The target is a PH domain-containing protein from Rothia.

Target sequence: MPTPTTNAILAWTLISEIQHPADLPQILTTNEHPIVSFKTFRDSATFTNKRLIVRDAQGLTGKKVEMYSLPYSSIHMWSSENSASSLDRDEELELWTKMGHIKIRIRKGLDVRKIDRLISENVLK

Starting nanobody (VHH), numbered sequentially along the chain: QVQLVESGGGLVQAGGSLRLSCAVSGRTVSSYAMGWFRQAPGKEREFVAGISWSGVFTYVADSAKGRFTISRDNAKNSVYLQMDSLKPEDTALYYCAASGSYDVYKLRSEKNVDYWGQGTQVTVSS

Computed backbone of the complex, before any changes:
């Protein structure tokens, strides 16, 4: 009996909008541009017109940085928790990908509906 | 319910400066990516500059890079275009534009603009 394989849950929190990482142009491909970058607890997340890039500092000093790339084409379904006009609520966005379920928490001060629109604009082309 | 009202246009000599303002009413300016377009007589309306809803990211068209700066002031619910080193080819009707999209790059296309202002005239004499 196969167990469900590796719906590994990756969980990130978007804290606030930031400037794009300085080395981002060296990572992007032809016809790829950054849209918005966010501070996360462990480094940063950048939405481009092609993918979500998450930089994840590891280790005690943070000297090792892993970079995850999630193409929008790999997202089969997403959901967002809509909040009435309360400014003090954290909200959640969930992505269902070929690699499994990814959870993104949205700190107060950011609007999950704008991030949902961003995903929609890039998945639904 | 969202209204955009431009001001600050006028006549200026080449090499001079102007500051355009866009006052947003009905909703807070922090809900939108904001931008400026311009249309010279006999030409298509073209993108000039854009700023993200948070103000962290800006994009300026190549024709205006190094000369124009876009900014926002949430306390005054306003967006500004500082225009320096003006040239006669900058003469145009300037429009404020708003979009709910995060992607400031999409503001380069009129199709992605959700709200427009009425425009303010900038005339640069030689």
């Amino acid at each position: 009996m196969p167990t469900p394989t590796t719906n590994a849950i990756l969980a990130w929190t978007l804290i606030s909008e930031i400037q794009h990482p300085a080395d981002l142009p060296q990572i992007l491909t032809t016809n790829e541009h950054p849209i918005v970058s966010f501070k996360t607890f462990r480094d940063s997340a950048t939405f481009t017109n092609k993918r979500l890039i998450v930089r994840d500092a590891q280790g005690l000093t943070g000297k090792k940085v892993e970079m995850y790339s999630l193409p929008y084409s790999s997202i089969h379904m997403w959901s967002s928790e809509n909040s009435a006009s309360s400014l003090d609520r954290d909200e959640e966005l969930e992505l269902w990908t070929k690699m499994g379920h990814i959870k993104i928490r949205i700190r107060k001060g950011l609007d999950v509906r704008k991030i949902d629109r961003l995903i929609s604009e890039n998945v639904l082309k | 319910q969202v209204q955009l009202v431009e001001s600050g246009g006028g006549l200026v000599q080449a090499g001079g400066s102007l500051r355009l303002s866009c006052a947003v009413s009905g909703r807070t300016v922090s809900s939108y990516a904001m931008g400026w377009f311009r249309q010279a007589p006999g030409k298509e309306r073209e993108f000039v500059a854009g700023i993200s809803w948070s103000g962290v990211f800006t994009y300026v068209a190549d024709s205006a890079k190094g000369r124009f700066t876009i900014s926002r002031d949430n306390a005054k619910n306003s967006v500004y275009l500082q225009m320096d080193s003006l040239k006669p080819e900058d003469t145009a009707l300037y429009y404020c534009a708003a979009s709910g999209s995060y992607d400031v790059y999409k503001l380069r296309s009129e199709k992605n603009v959700d709200y427009w202002g009425q425009g303010t005239q900038v005339t640069v004499s030689s």

All structures and changes in binding described here are computed predictions, and none has been measured.

## Candidate 1: F57T

The swap F57T, in the binder's CDR2, has a positive predicted effect. Phe57 lies against target His20 and Val36, whereas the smaller threonine keeps only His20. The pose shifts: binder Tyr102 exchanges target Val36 and Ile115 for Arg117, and binder Ser31 loses a backbone hydrogen bond to target Lys114. Less bulk may let the nanobody settle more favorably. Thr57 is carried forward.

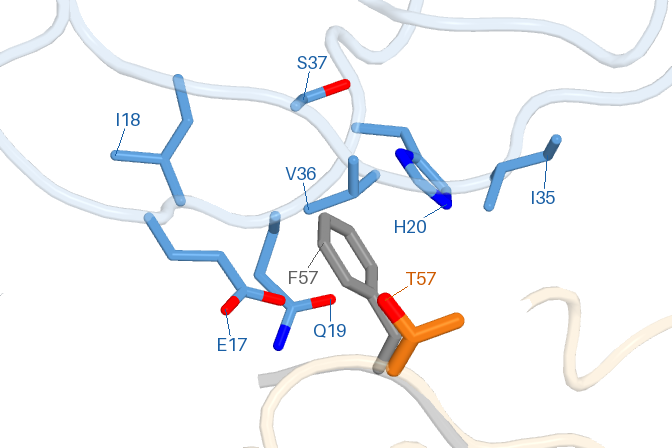
F57T near target Glu17, Gln19, His20 and Val36, with the old side chain gray, the new one orange and target residues blue. Each close-up shows one of several predicted models, with close polar atoms joined by dashes; only those that persist from model to model count as bonds in the text.

## Candidate 2: Y105W

Y105W, in CDR3, is neutral in the calculation and is not kept. Tryptophan rests against His33, in a target loop, as tyrosine does, so the larger ring appears to add nothing.

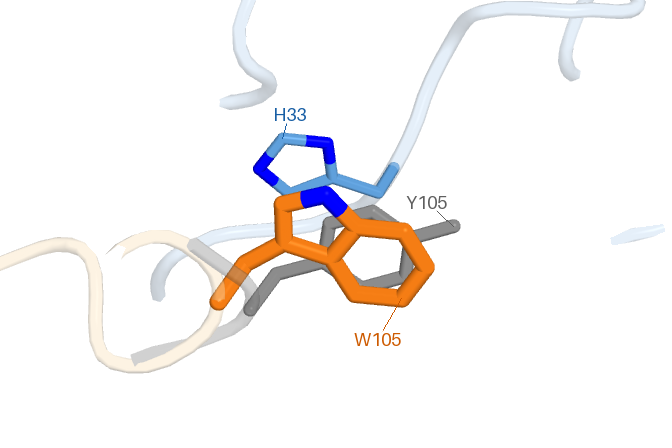
Y105W beside target His33.

## Candidate 3: S52K

The calculation strongly disfavors S52K, in CDR2. Ser52 only grazes Glu17, on a target strand, and with lysine the binder cannot be placed reliably. Although lysine could in principle pair with glutamate, its long side chain may not fit here. Serine stays.

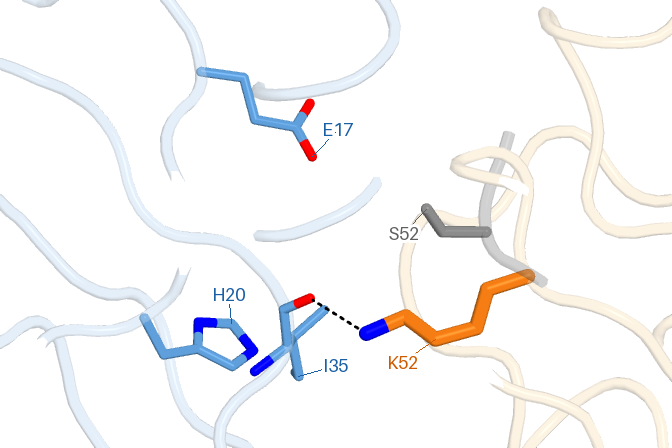
S52K with target Glu17, His20 and Ile35.

## Candidate 4: Y105N

For Y105N the predicted effect is negative, and the swap is dropped. The ring that lies against target His33 gives way to a short polar amide, and no dependable pose emerges. Asparagine probably offers too little surface to replace it.

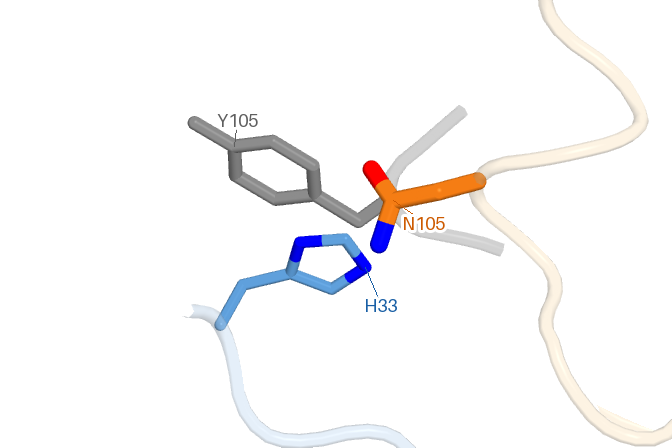
Y105N near target His33.

## Candidate 5: Y105R

Y105R is disfavored relative to the best design so far. Arginine still meets target His33, but other contacts rearrange. Binder Tyr102 trades target Arg117 for Val36, Ile115 and Leu118, binder Val56 loses its backbone hydrogen bond to target Gln19, and binder Asp103 stops packing against His33. A flexible cation may support this region less well than an aromatic ring, and Tyr105 remains.

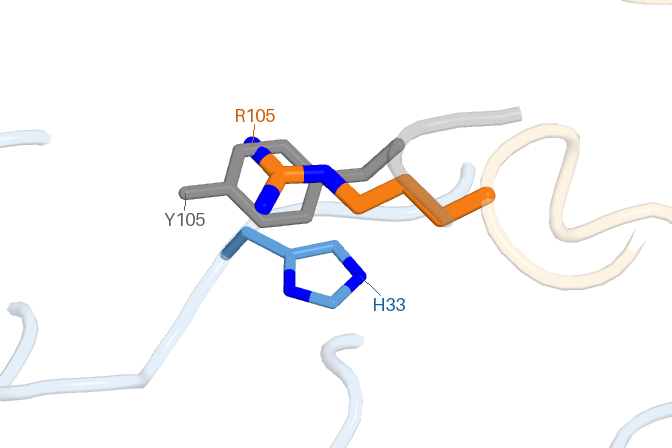
Y105R alongside target His33.

## Candidate 6: S52D

S52D has a strongly negative predicted effect and is discarded. Serine's slight contact with target Glu17 gives way to an uncertain pose. Repulsion between carboxylates could contribute, but since lysine also fails, a need for a small, uncharged residue explains both results more simply.

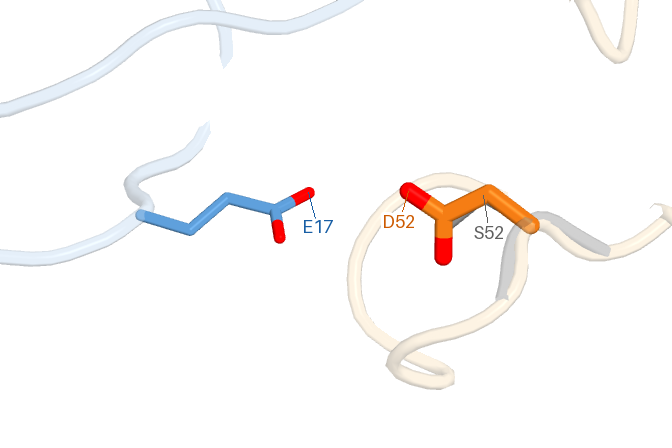
S52D laid onto the earlier design's pose, with target Glu17.

## Candidate 7: D103H

In CDR3, D103H is heavily disfavored. Asp103 hydrogen-bonds to target His33 and sits against both His33 and Ile35, while the histidine variant yields no trustworthy pose. Added bulk or the loss of the carboxylate could be responsible. Aspartate is retained.

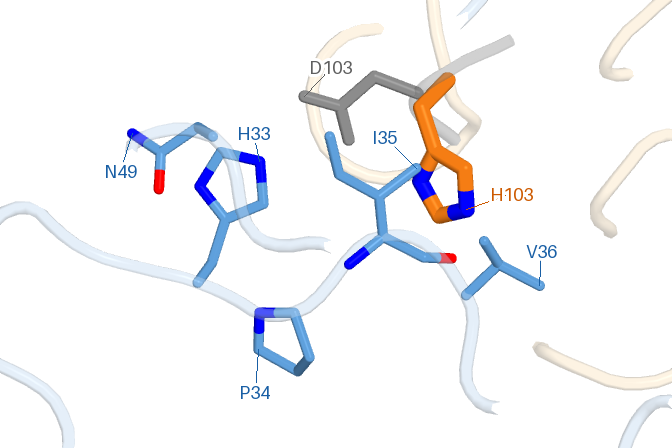
D103H laid onto the earlier design's pose, with target His33, Pro34, Ile35, Val36 and Asn49.

## Candidate 8: Y102R

The predicted effect of Y102R, also in CDR3, is negative. Tyr102 lies against Arg117, in a target helix, and hydrogen-bonds to it. Arginine contacts target Arg117 and Leu118 and makes a backbone hydrogen bond to Glu121, while binder Trp53 reaches target Val36. However, it also puts a positive charge close to that of Arg117, which plausibly outweighs these gains. The swap is not adopted.

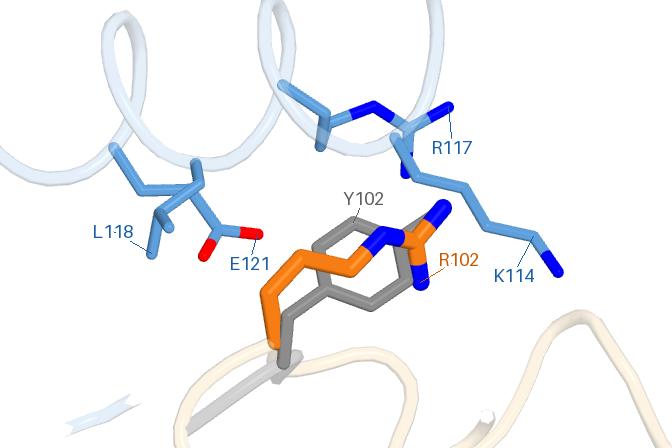
Y102R with target Lys114, Arg117, Leu118 and Glu121.

## Candidate 9: T57R

T57R is disfavored by the calculation, so threonine stays. Thr57 rests on target His20, whereas arginine leaves the binder's placement unresolved. With both phenylalanine and arginine behind threonine, this position seems to suit a compact side chain.

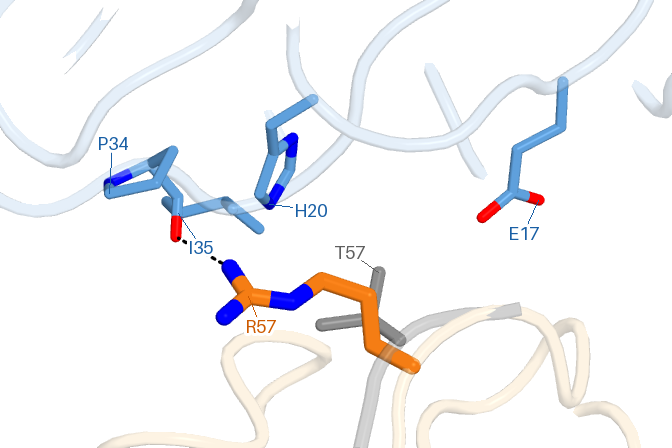
T57R with target Glu17, His20, Pro34 and Ile35.

## Candidate 10: E110L

E110L, in CDR3, leaves predicted binding essentially unchanged and is not carried forward. Neither glutamate nor leucine makes a persistent contact with the target, which probably explains why so different a chemistry matters so little.

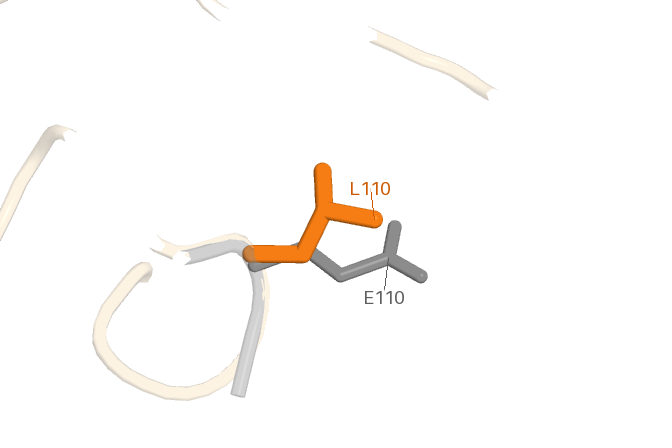
E110L, with no target residue close enough to be drawn.

## Candidate 11: S30G

S30G, in CDR1, has a negative predicted effect. Both residues make a backbone hydrogen bond to target Lys114, so the contacts do not explain the result. Glycine may make the loop more flexible. Ser30 is kept.

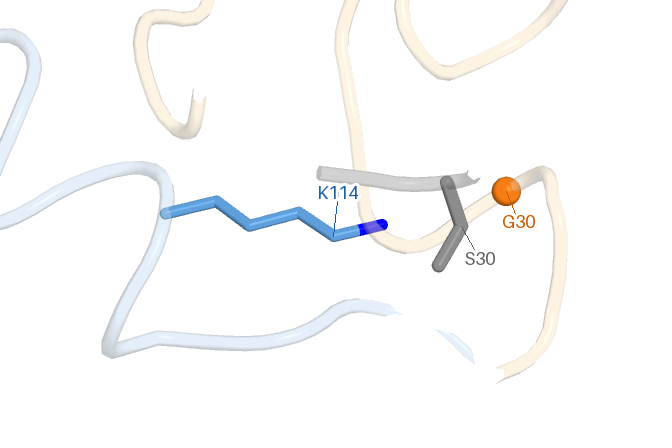
S30G beside target Lys114.

## Candidate 12: Y105I

The calculation disfavors Y105I, and tyrosine remains. Where Tyr105 leans on target His33, isoleucine gives no well-defined pose. Hydrophobicity alone thus seems insufficient: of the replacements tried, only tryptophan is tolerated, suggesting that the histidine is best met by a flat aromatic ring.

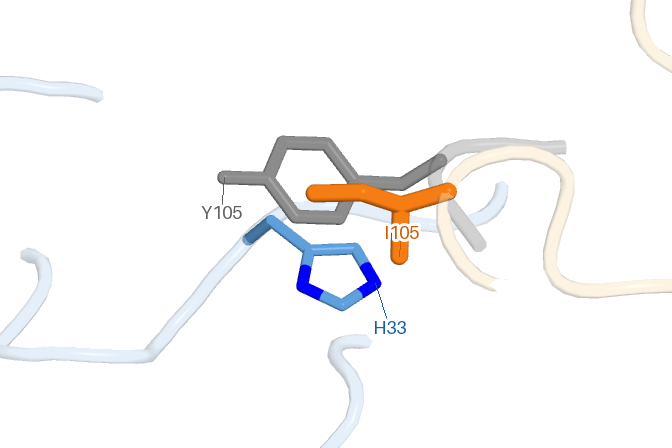
Y105I near target His33.

## Candidate 13: G100R

G100R, in CDR3, is favored and becomes part of the best design so far. Gly100 scarcely reaches target Glu121, whereas Arg100 makes a backbone hydrogen bond to target Arg117, and binder Tyr102 gains one to Glu121. Because these bonds involve the backbone, the benefit may come from a better-positioned loop more than from the added charge.

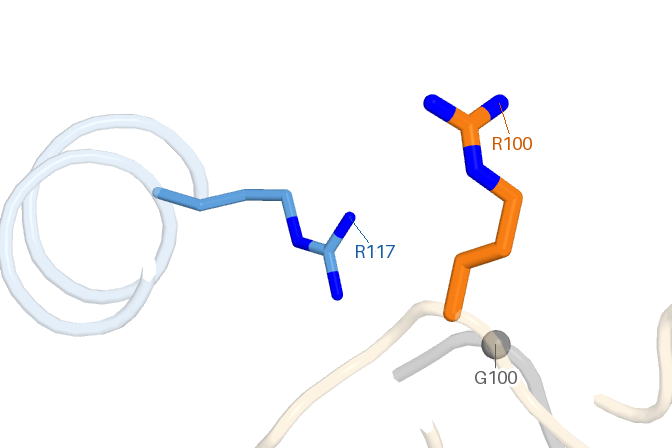
G100R with target Arg117.

## Candidate 14: Y102L

For Y102L the predicted effect is large and positive, and the swap is kept. Leucine gives up tyrosine's hydrogen bond to target Arg117 but preserves the packing against Lys114 and Arg117 and the backbone bond to Glu121. In the binder's CDR2, Trp53 now touches target Val36 and Thr57 hydrogen-bonds to target His20. A smaller nonpolar side chain may fit the aliphatic stems of the two basic residues and let CDR2 settle, without the repulsion that arginine brings.

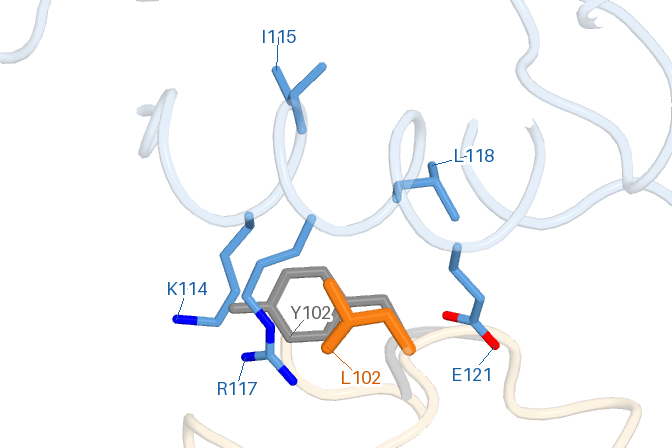
Y102L with target Lys114, Ile115, Arg117, Leu118 and Glu121.

## Candidate 15: D103N

D103N is strongly disfavored and is not adopted. Aspartate holds its hydrogen bond to target His33 and its packing against His33 and Ile35, but asparagine produces no reliable pose. As the two are nearly the same size, and histidine also fails, the carboxylate itself is probably what matters.

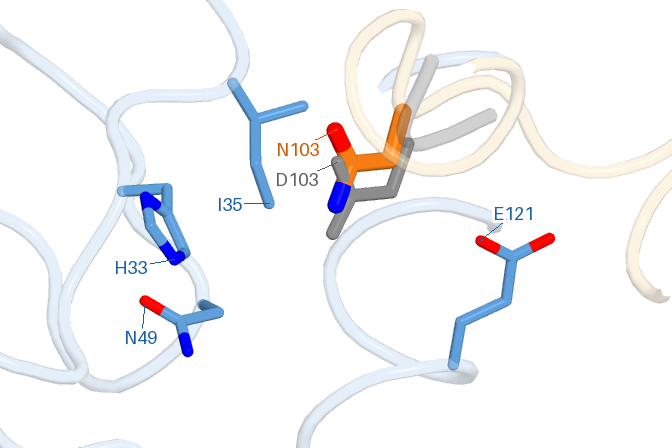
D103N with target His33, Ile35, Asn49 and Glu121.

## What the predictions favor

The best design overall carries F57T/G100R/Y102L. Its predicted binding is far better than that of the starting nanobody, and its interface is modelled with confidence.

Final sequence: QVQLVESGGGLVQAGGSLRLSCAVSGRTVSSYAMGWFRQAPGKEREFVAGISWSGVTTYVADSAKGRFTISRDNAKNSVYLQMDSLKPEDTALYYCAASRSLDVYKLRSEKNVDYWGQGTQVTVSS

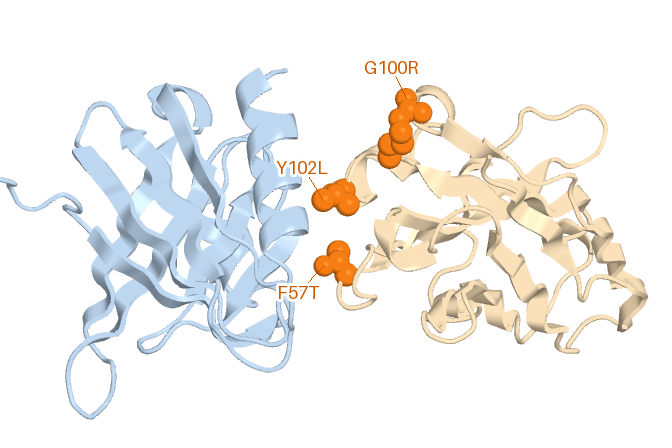
The whole final complex, with the target pale blue, the binder pale orange and the side chains changed by F57T/G100R/Y102L as orange spheres.

In the model, the binder's CDR3 and CDR2 carry the interface. Against the helical stretch of the target from Lys114 to Glu121, the predictions favor a medium-sized nonpolar residue, leucine, at binder position 102, and arginine over glycine at 100. Target Glu121 also takes a hydrogen bond from binder Ser101 and a salt bridge from Lys106, though neither position is varied here. Facing target His33 and Ile35, aspartate is favored at 103, with an aromatic ring at 105 also meeting the histidine.

In CDR2, the predictions favor small, uncharged polar side chains: serine at 52, near target Glu17, and threonine at 57, bonded to target His20. The untested binder residues around them complete the patch, with Trp53 against target Val36 and Lys114, Ser54 bonded to Glu17, and Val56 against Glu17 and Gln19.

The calculations argue against a charged residue at binder position 52, bulk at 57, glycine at 30, a positive charge at 102 and a nonaromatic residue at 105. They also strongly disfavor giving up the carboxylate at 103, even for the closely similar amide.